User: The target is 7,8-dihydroneopterin aldolase from Actinomycetota: MTQKIQIKGLRVYGYHGVMEHERDEGQYFIIDASIKVDAKRASSTDDISNTVSYAEIAQLIADNVRHNPVNLLETLAQRIADEVLLAARPWAKSVKITVSKPDAPIDLYFDTVAVTAKAKRQS

The starting nanobody, numbered sequentially like the target, is: QVQLQESGGGLVQAGGSLRLSCAASGSTISDISVGWYRQAPGKQREFVAISSPSIPIYAGSVKGRFTISRDNAKNTVYLQMNSLEPEDTAVYYCNVFLGDRYYWGQGTQVTVSA

Predicted structure:
Amino acid sequence: MTQKIQIKGLRVYGYHGVMEHERDEGQYFIIDASIKVDAKRASSTDDISNTVSYAEIAQLIADNVRHNPVNLLETLAQRIADEVLLAARPWAKSVKITVSKPDAPIDLYFDTVAVTAKAKRQS
Amino acid sequence: QVQLQESGGGLVQAGGSLRLSCAASGSTISDISVGWYRQAPGKQREFVAISSPSIPIYAGSVKGRFTISRDNAKNTVYLQMNSLEPEDTAVYYCNVFLGDRYYWGQGTQVTVSA
Repeated sequence: MTQKIQIKGLRVYGYHGVMEHERDEGQYFIIDASIKVDAKRASSTDDISNTVSYAEIAQLIADNVRHNPVNLLETLAQRIADEVLLAARPWAKSVKITVSKPDAPIDLYFDTVAVTAKAKRQS
Repeated sequence: QVQLQESGGGLVQAGGSLRLSCAASGSTISDISVGWYRQAPGKQREFVAISSPSIPIYAGSVKGRFTISRDNAKNTVYLQMNSLEPEDTAVYYCNVFLGDRYYWGQGTQVTVSA
């Protein structure tokens, strides 16, 4: 049985981007995370001592976005997905990360620019 | 280009303690998240802890027993491991993400005997 844990709308200030003002001034990034889990491992006896809570996962994501600026949104999204998957072993099967850049420096009307990356446990 | 070197592993009896070091050269890591991971024989590498400039995060299985810390003057991150159990036996690695890639150390063996 597979269950899904979601973190939606996590807002974090960071300095990712190719443009100099993005690296110097920064902007807010919005992170959505979806984690597919093995329900038998996570819920068999309410054993939270062997798992990373979603509060800790949210903090891991926030720290990832705050530090180590990268140029491409795709690179950031994949880095977050990889680190969350590793932090949630062995109970996580896959992680999907969407990183949104609502203040992207593009002279057009839009709500946001976003990239989605996925990391999967190799069986 | 950064190079990482773990040290401090060894053989210890259950209930004992070890302190691992992750020393970096070639780049300053004071503003960089440094992760600790471990791999037991025949198992996949798993997350242990991450030291960020703000708040450390721990895997549930080590929370309360392991503590991560930094010495920025030595460009080094430490993992203090207390109340060690045989299931903590593994090769321990540190890593950083810089530019577009991960950099890993060579690992240090920790063996916990019953």

Reply: All structures and binding effects here are computed estimates that only experiments could confirm.

User: Tell me whether the p.Ile32Leu/p.Ser54Leu mutant gains or loses affinity.

Reply: It is predicted to lose affinity. The binder's Ile32 rests against target Asn68, and its Ser54 hydrogen-bonds to target Asp63, which a leucine side chain cannot do. That loss may matter, but the mutant has no reliable placement on the target, so its contacts are unknown.

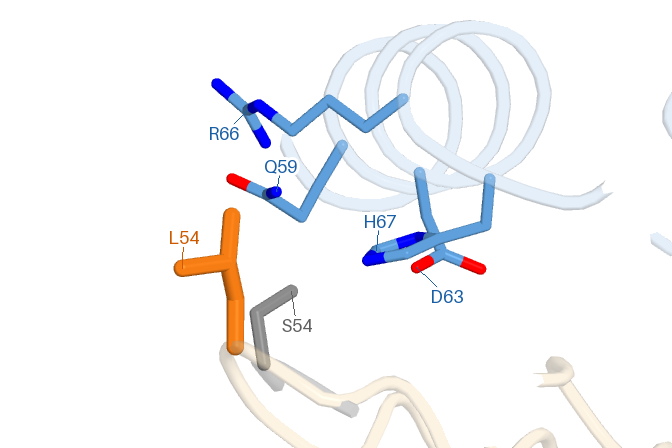
Binder p.Ser54Leu is shown near target Gln59 and Asp63, with the old side chain gray, the new one orange and target residues blue. In every panel, a dashed line is a polar contact in that particular model; the discussion ignores those that don't recur across predictions.

User: How does p.Ser52Asn/p.Ile57Phe change affinity?

Reply: It probably lowers it, according to the prediction. In CDR2, binder Ser52 hydrogen-bonds to target Asp63, and binder Ile57 lies against target Gln59. Both replacements are bulkier and may crowd this helix, though the modelled complex is too uncertain to tell.

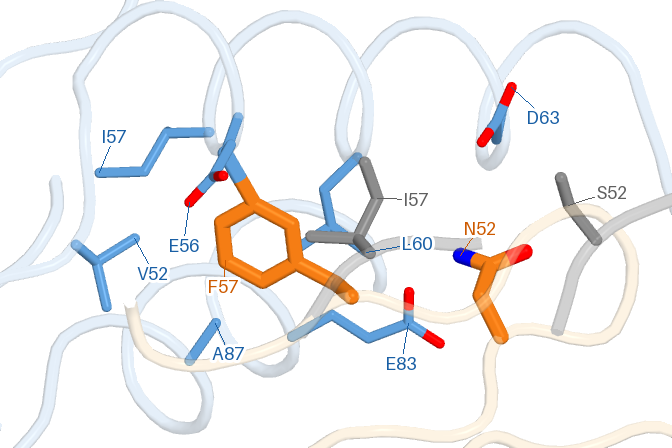
Binder p.Ser52Asn/p.Ile57Phe appears with target Glu56, Leu60 and Asp63.

User: Does p.Ile50Asn/p.Ile57Leu improve complementarity at the interface?

Reply: No, predicted binding worsens, and no clear arrangement emerges. Binder Ile50 makes a hydrophobic contact with target Leu60, which polar asparagine would suit poorly. Leucine also reshapes the side chain facing target Gln59, so either mutation could be responsible.

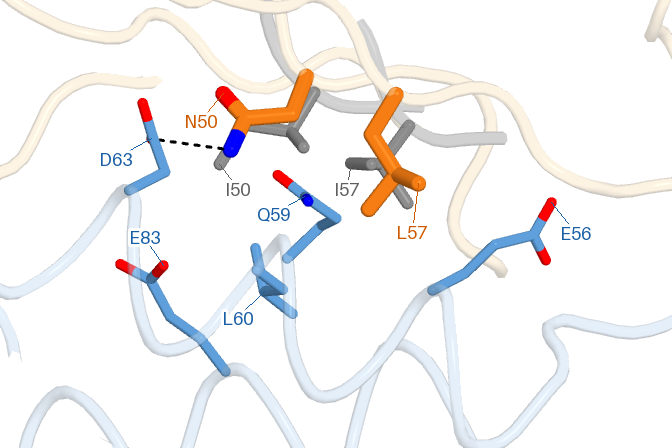
Binder p.Ile50Asn/p.Ile57Leu is drawn beside target Gln59 and Leu60.

User: How does p.Ile32Asp/p.Gly99Ser stack up against the best design so far?

Reply: It falls behind in predicted binding. Aspartate puts a charge where binder Ile32 meets target Asn68, and serine adds a side chain where CDR3's Gly99 grazes target Val70. Without a dependable docking, their effects are unclear.

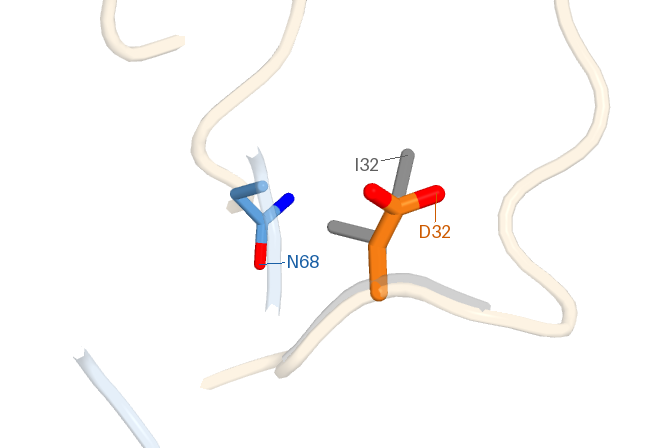
Binder p.Ile32Asp is overlaid on the earlier pose by target Asn68.

User: What does p.Ile55Arg/p.Ile57Arg do to binding?

Reply: It weakens computed binding and leaves the placement unresolved. Binder Ile55 only brushes target Gln59 and Asp63, while binder Ile57 leans on that glutamine. Arginines could in principle pair with nearby acids, but may be too long here. The starting nanobody remains the best design so far.

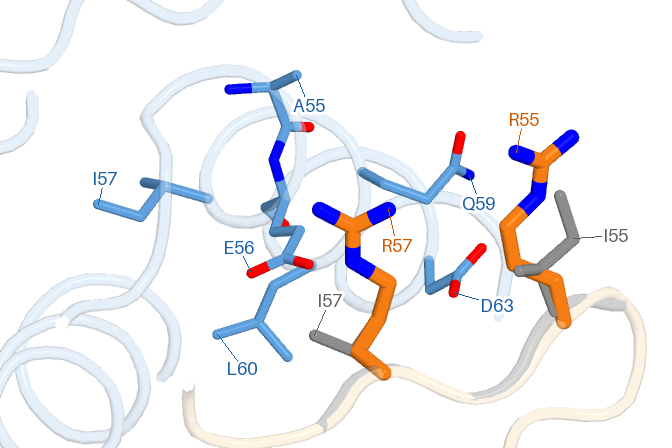
Binder p.Ile55Arg/p.Ile57Arg is superimposed on the earlier pose near target Glu56, Gln59 and Asp63.

User: Does the p.Pro56Thr/p.Asp100Pro mutant gain or lose affinity?

Reply: It gains predicted affinity, and both mutations carry forward. Binder position 56 makes no lasting contact before or after, and Pro100 just reaches target Thr75, where the aspartate had no stable partner. The benefit may be indirect, since moving prolines changes which shapes loops can adopt.

Elsewhere, binder Asp31 settles against target His67, binder Ser33 hydrogen-bonds to target Glu83, and binder Pro53 meets target Asp63. The binder gives up Gln44's hydrogen bond to the target's Gln122 backbone and Lys63's salt bridge to target Glu56.

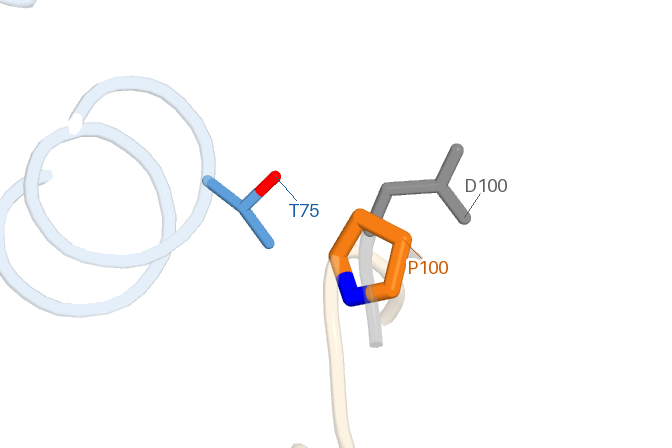
Binder p.Asp100Pro is shown by target Thr75, with the old binder laid onto the new pose.

User: How does adding p.Ile50Ser/p.Tyr58His change affinity?

Reply: The prediction is a large drop, with no trustworthy binding geometry. Binder Ile50 now touches target Leu60 and Glu83, whereas binder Tyr58 merely skims target Thr51. As with asparagine earlier, a polar residue at 50 may sacrifice hydrophobic packing, though the histidine could also contribute.

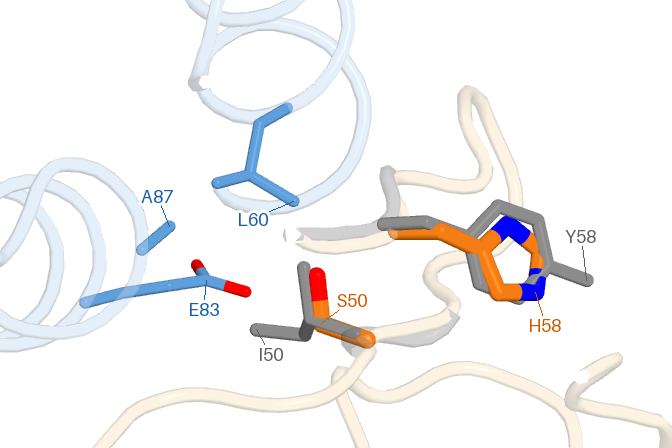
Binder p.Ile50Ser/p.Tyr58His is placed on the earlier pose near target Leu60 and Glu83.

User: Does p.Ser52Asp/p.Ile57Pro make the interface more complementary?

Reply: No, modelled binding is much worse and the orientation uncertain. Aspartate replaces binder Ser52's hydrogen-bond donor with a negative charge facing target Asp63, inviting repulsion. Proline constrains the backbone where binder Ile57 now nestles against target Val52 and Glu56.

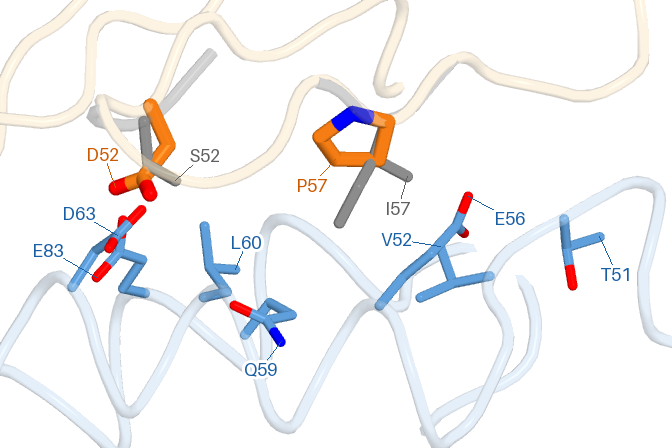
Binder p.Ser52Asp/p.Ile57Pro is overlaid on the earlier pose with target Val52, Glu56 and Asp63.

User: Where does p.Ser54Leu/p.Tyr102Gly stand against the best design so far?

Reply: It is far behind in predicted binding, with no settled pose. Binder Ser54 now hydrogen-bonds to target Gln59 and Asp63, and leucine lacks its hydroxyl. Glycine removes the ring that binder Tyr102 lays against target Asp82, so two useful contacts may go at once.

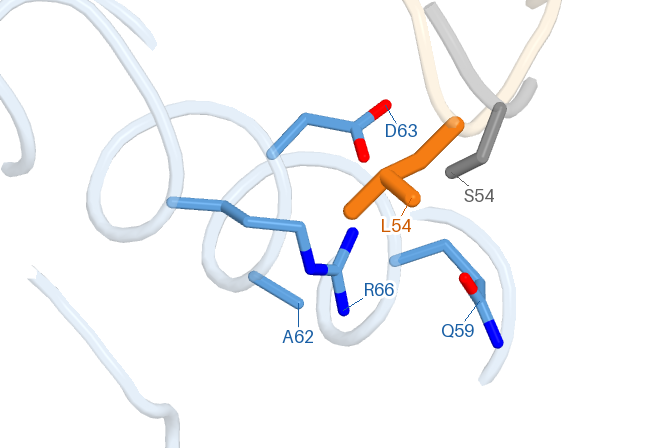
Binder p.Ser54Leu is set on the earlier pose beside target Gln59 and Asp63.

User: What does p.Ile55Leu/p.Gly99Val do to binding?

Reply: It greatly weakens predicted binding, and the new contacts cannot be read reliably. Binder Ile55 fits against target Glu56 and Gln59, and leucine shifts its branch point outward. Binder Gly99 lightly touches target Arg79, where valine may be too bulky or restrict the loop.

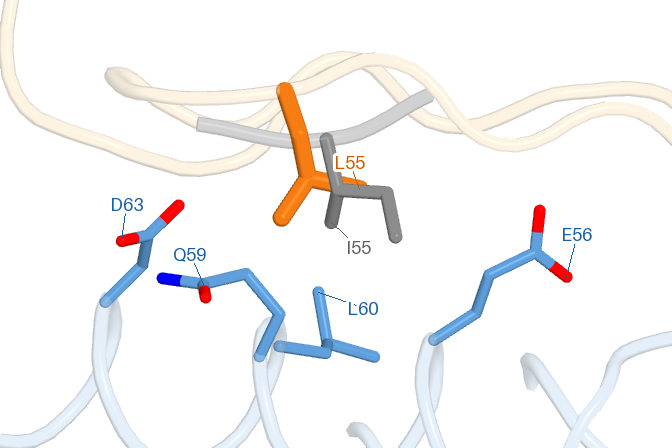
Binder p.Ile55Leu is shown among target Glu56, Gln59 and Leu60.

User: Tell me whether p.Asp31Gly/p.Ser54Glu gains or loses affinity.

Reply: It loses a great deal of computed affinity and finds no convincing fit. Binder Asp31 rests on target His67 and bonds through its backbone to target Asn68; glycine removes the side chain and may loosen CDR1. Glutamate, like leucine, lacks binder Ser54's hydroxyl, and it could also repel target Asp63.

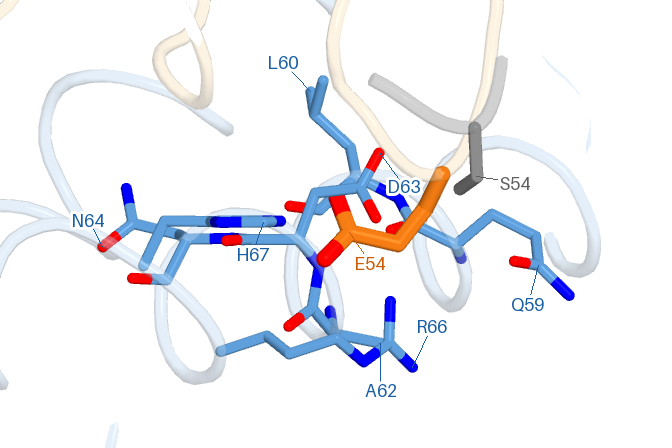
Binder p.Ser54Glu is superimposed on the earlier pose near target Gln59, Asp63 and Arg66.

User: How does p.Ile55Val/p.Leu98Ser affect affinity?

Reply: The prediction is that it raises it, so both mutations are kept. Binder Val55 retains isoleucine's contacts with target Glu56 and Gln59 and adds target Leu60. Binder Ser98, like the leucine, only grazes target Asn68. Binder Ser54 now also nestles against target Gln59, and binder Gly99 gains backbone hydrogen bonds to target Asn68 and Arg79. Smaller side chains may let both loops sit closer, though neither mutation can be credited alone.

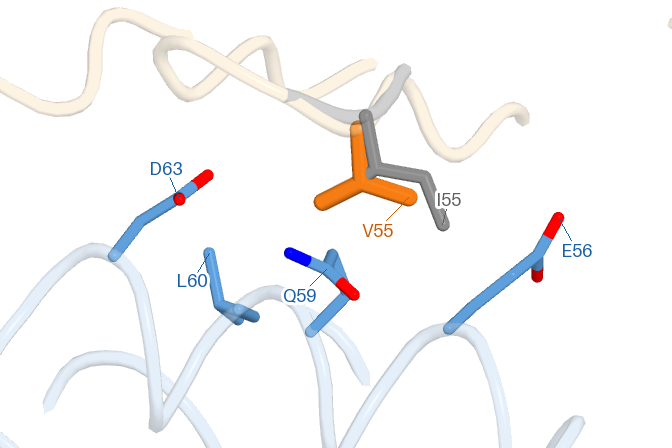
Binder p.Ile55Val appears with target Glu56, Gln59 and Leu60.

User: Does p.Ser52Asn/p.Gly99Asn improve complementarity?

Reply: No, predicted binding worsens sharply, with no well-defined complex. Asparagine can donate hydrogen bonds, but may not fit where binder Ser52 meets target Asp63. A side chain at binder position 99 could disturb the backbone bonds to target Asn68 and Arg79.

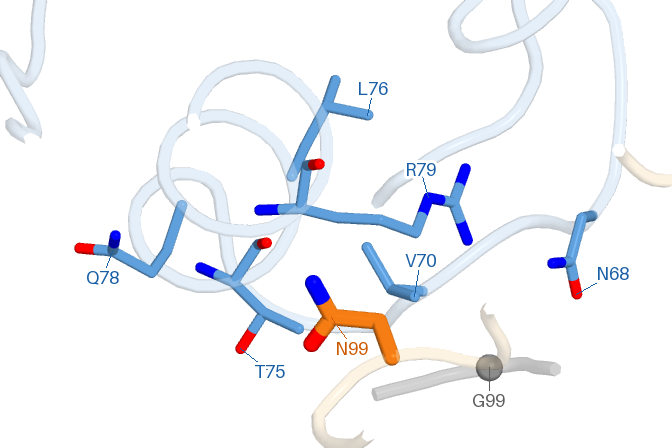
Binder p.Gly99Asn is laid onto the earlier pose by target Asn68 and Arg79.

User: How does p.Ser52Gly/p.Phe97Tyr compare with the best design so far?

Reply: It trails far behind in modelled binding, and its placement is doubtful. Glycine removes binder Ser52's hydroxyl bond to target Asp63, so smallness alone may not suffice there. Binder Phe97 lies against target Arg79, Asp82 and Glu83, with a backbone bond to target Asn68, and tyrosine's extra hydroxyl may lack room.

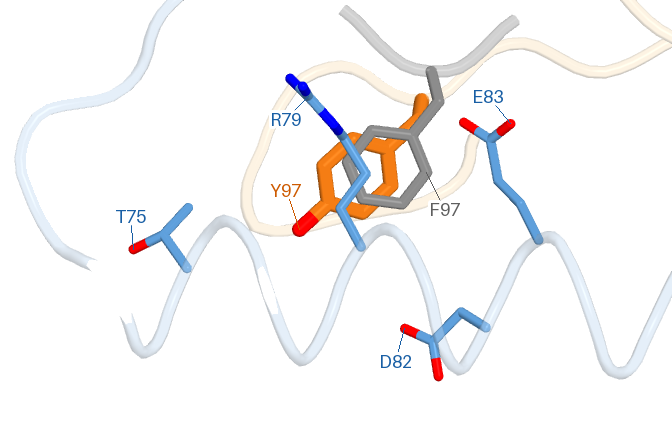
Binder p.Phe97Tyr is drawn with target Arg79, Asp82 and Glu83.

User: What does p.Ser52Asp/p.Gly99Glu do to binding?

Reply: It weakens predicted binding severely, leaving no credible docking. Aspartate at binder position 52 again faces target Asp63. Glutamate might pair with target Arg79, but serine, valine and asparagine at binder position 99 also appear in weaker mutants, suggesting that this backbone contact suits glycine.

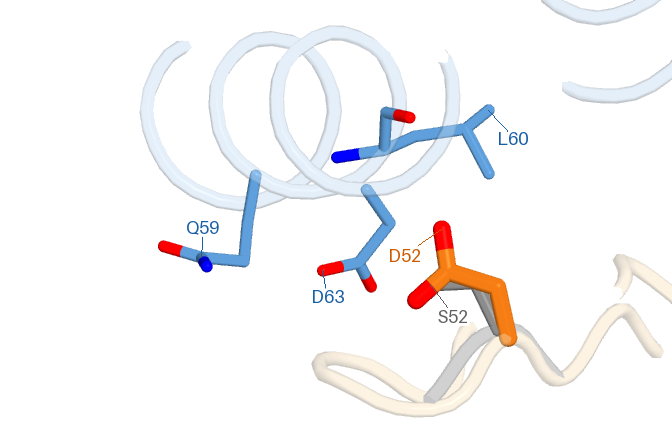
Binder p.Ser52Asp is overlaid on the earlier pose beside target Leu60 and Asp63.

User: Does the p.Pro53Val/p.Asn95Ile mutant gain or lose affinity?

Reply: It is predicted to gain affinity, and both mutations stay. Binder Pro53 rests on target Asp63 and His67. Valine keeps the histidine contact and hydrogen-bonds to the aspartate through its backbone, plausibly using the amide hydrogen that proline lacks. In CDR3, Asn95 scarcely reaches target Leu86, whereas Ile95 packs against it, joined by the binder's framework Phe47. Either the polar or the hydrophobic gain could explain the result.

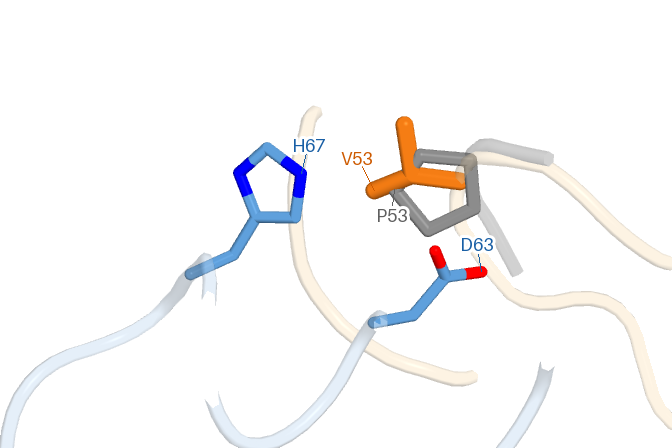
Binder p.Pro53Val is shown next to target Asp63 and His67.

User: Which design is best overall?

Reply: The one carrying p.Pro53Val/p.Ile55Val/p.Pro56Thr/p.Asn95Ile/p.Leu98Ser/p.Asp100Pro is predicted to bind far better than the start, with moderate confidence in its interface.

Its sequence is: QVQLQESGGGLVQAGGSLRLSCAASGSTISDISVGWYRQAPGKQREFVAISSVSVTIYAGSVKGRFTISRDNAKNTVYLQMNSLEPEDTAVYYCIVFSGPRYYWGQGTQVTVSA

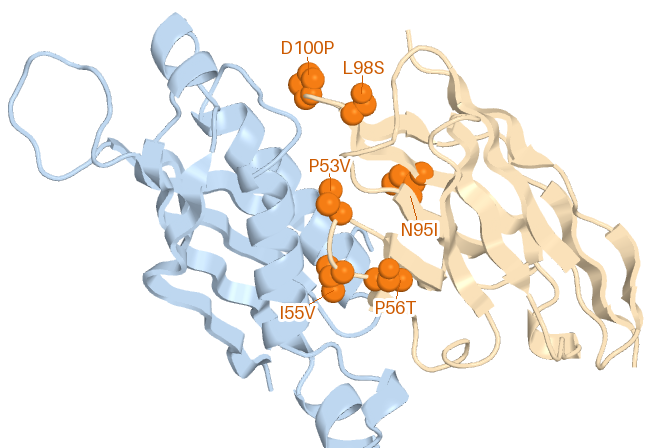
The final complex shows the target in pale blue, the binder in pale orange and the mutated side chains as orange spheres.

User: What does this target want from a binder?

Reply: The predictions favor small hydrogen-bond donors around target Asp63, supplied by binder Ser52, Ser54 and the Val53 backbone. Beside them, they favor compact, branched hydrophobic residues, with binder Val55 against target Glu56, Gln59 and Leu60, and binder Ile57 against target Val52 and Glu56.

A second, hydrophobic patch gathers binder Phe47, Ile95 and Phe97 around target Leu86. The target's His67 and Asn68 loop is held by binder Asp31, Ile32, Val53 and the Phe97 backbone, while binder Ser33 bonds to target Glu83 and the binder's Gly99 backbone to target Arg79.

On the binder, the predictions argue against acidic or larger residues at 52 and 54, losing the hydroxyl at 52, polar residues at 50, longer side chains at 55, replacing Ile32 or Ile57, and any side chain at 99. Because every mutation comes paired with another, these preferences remain inferences.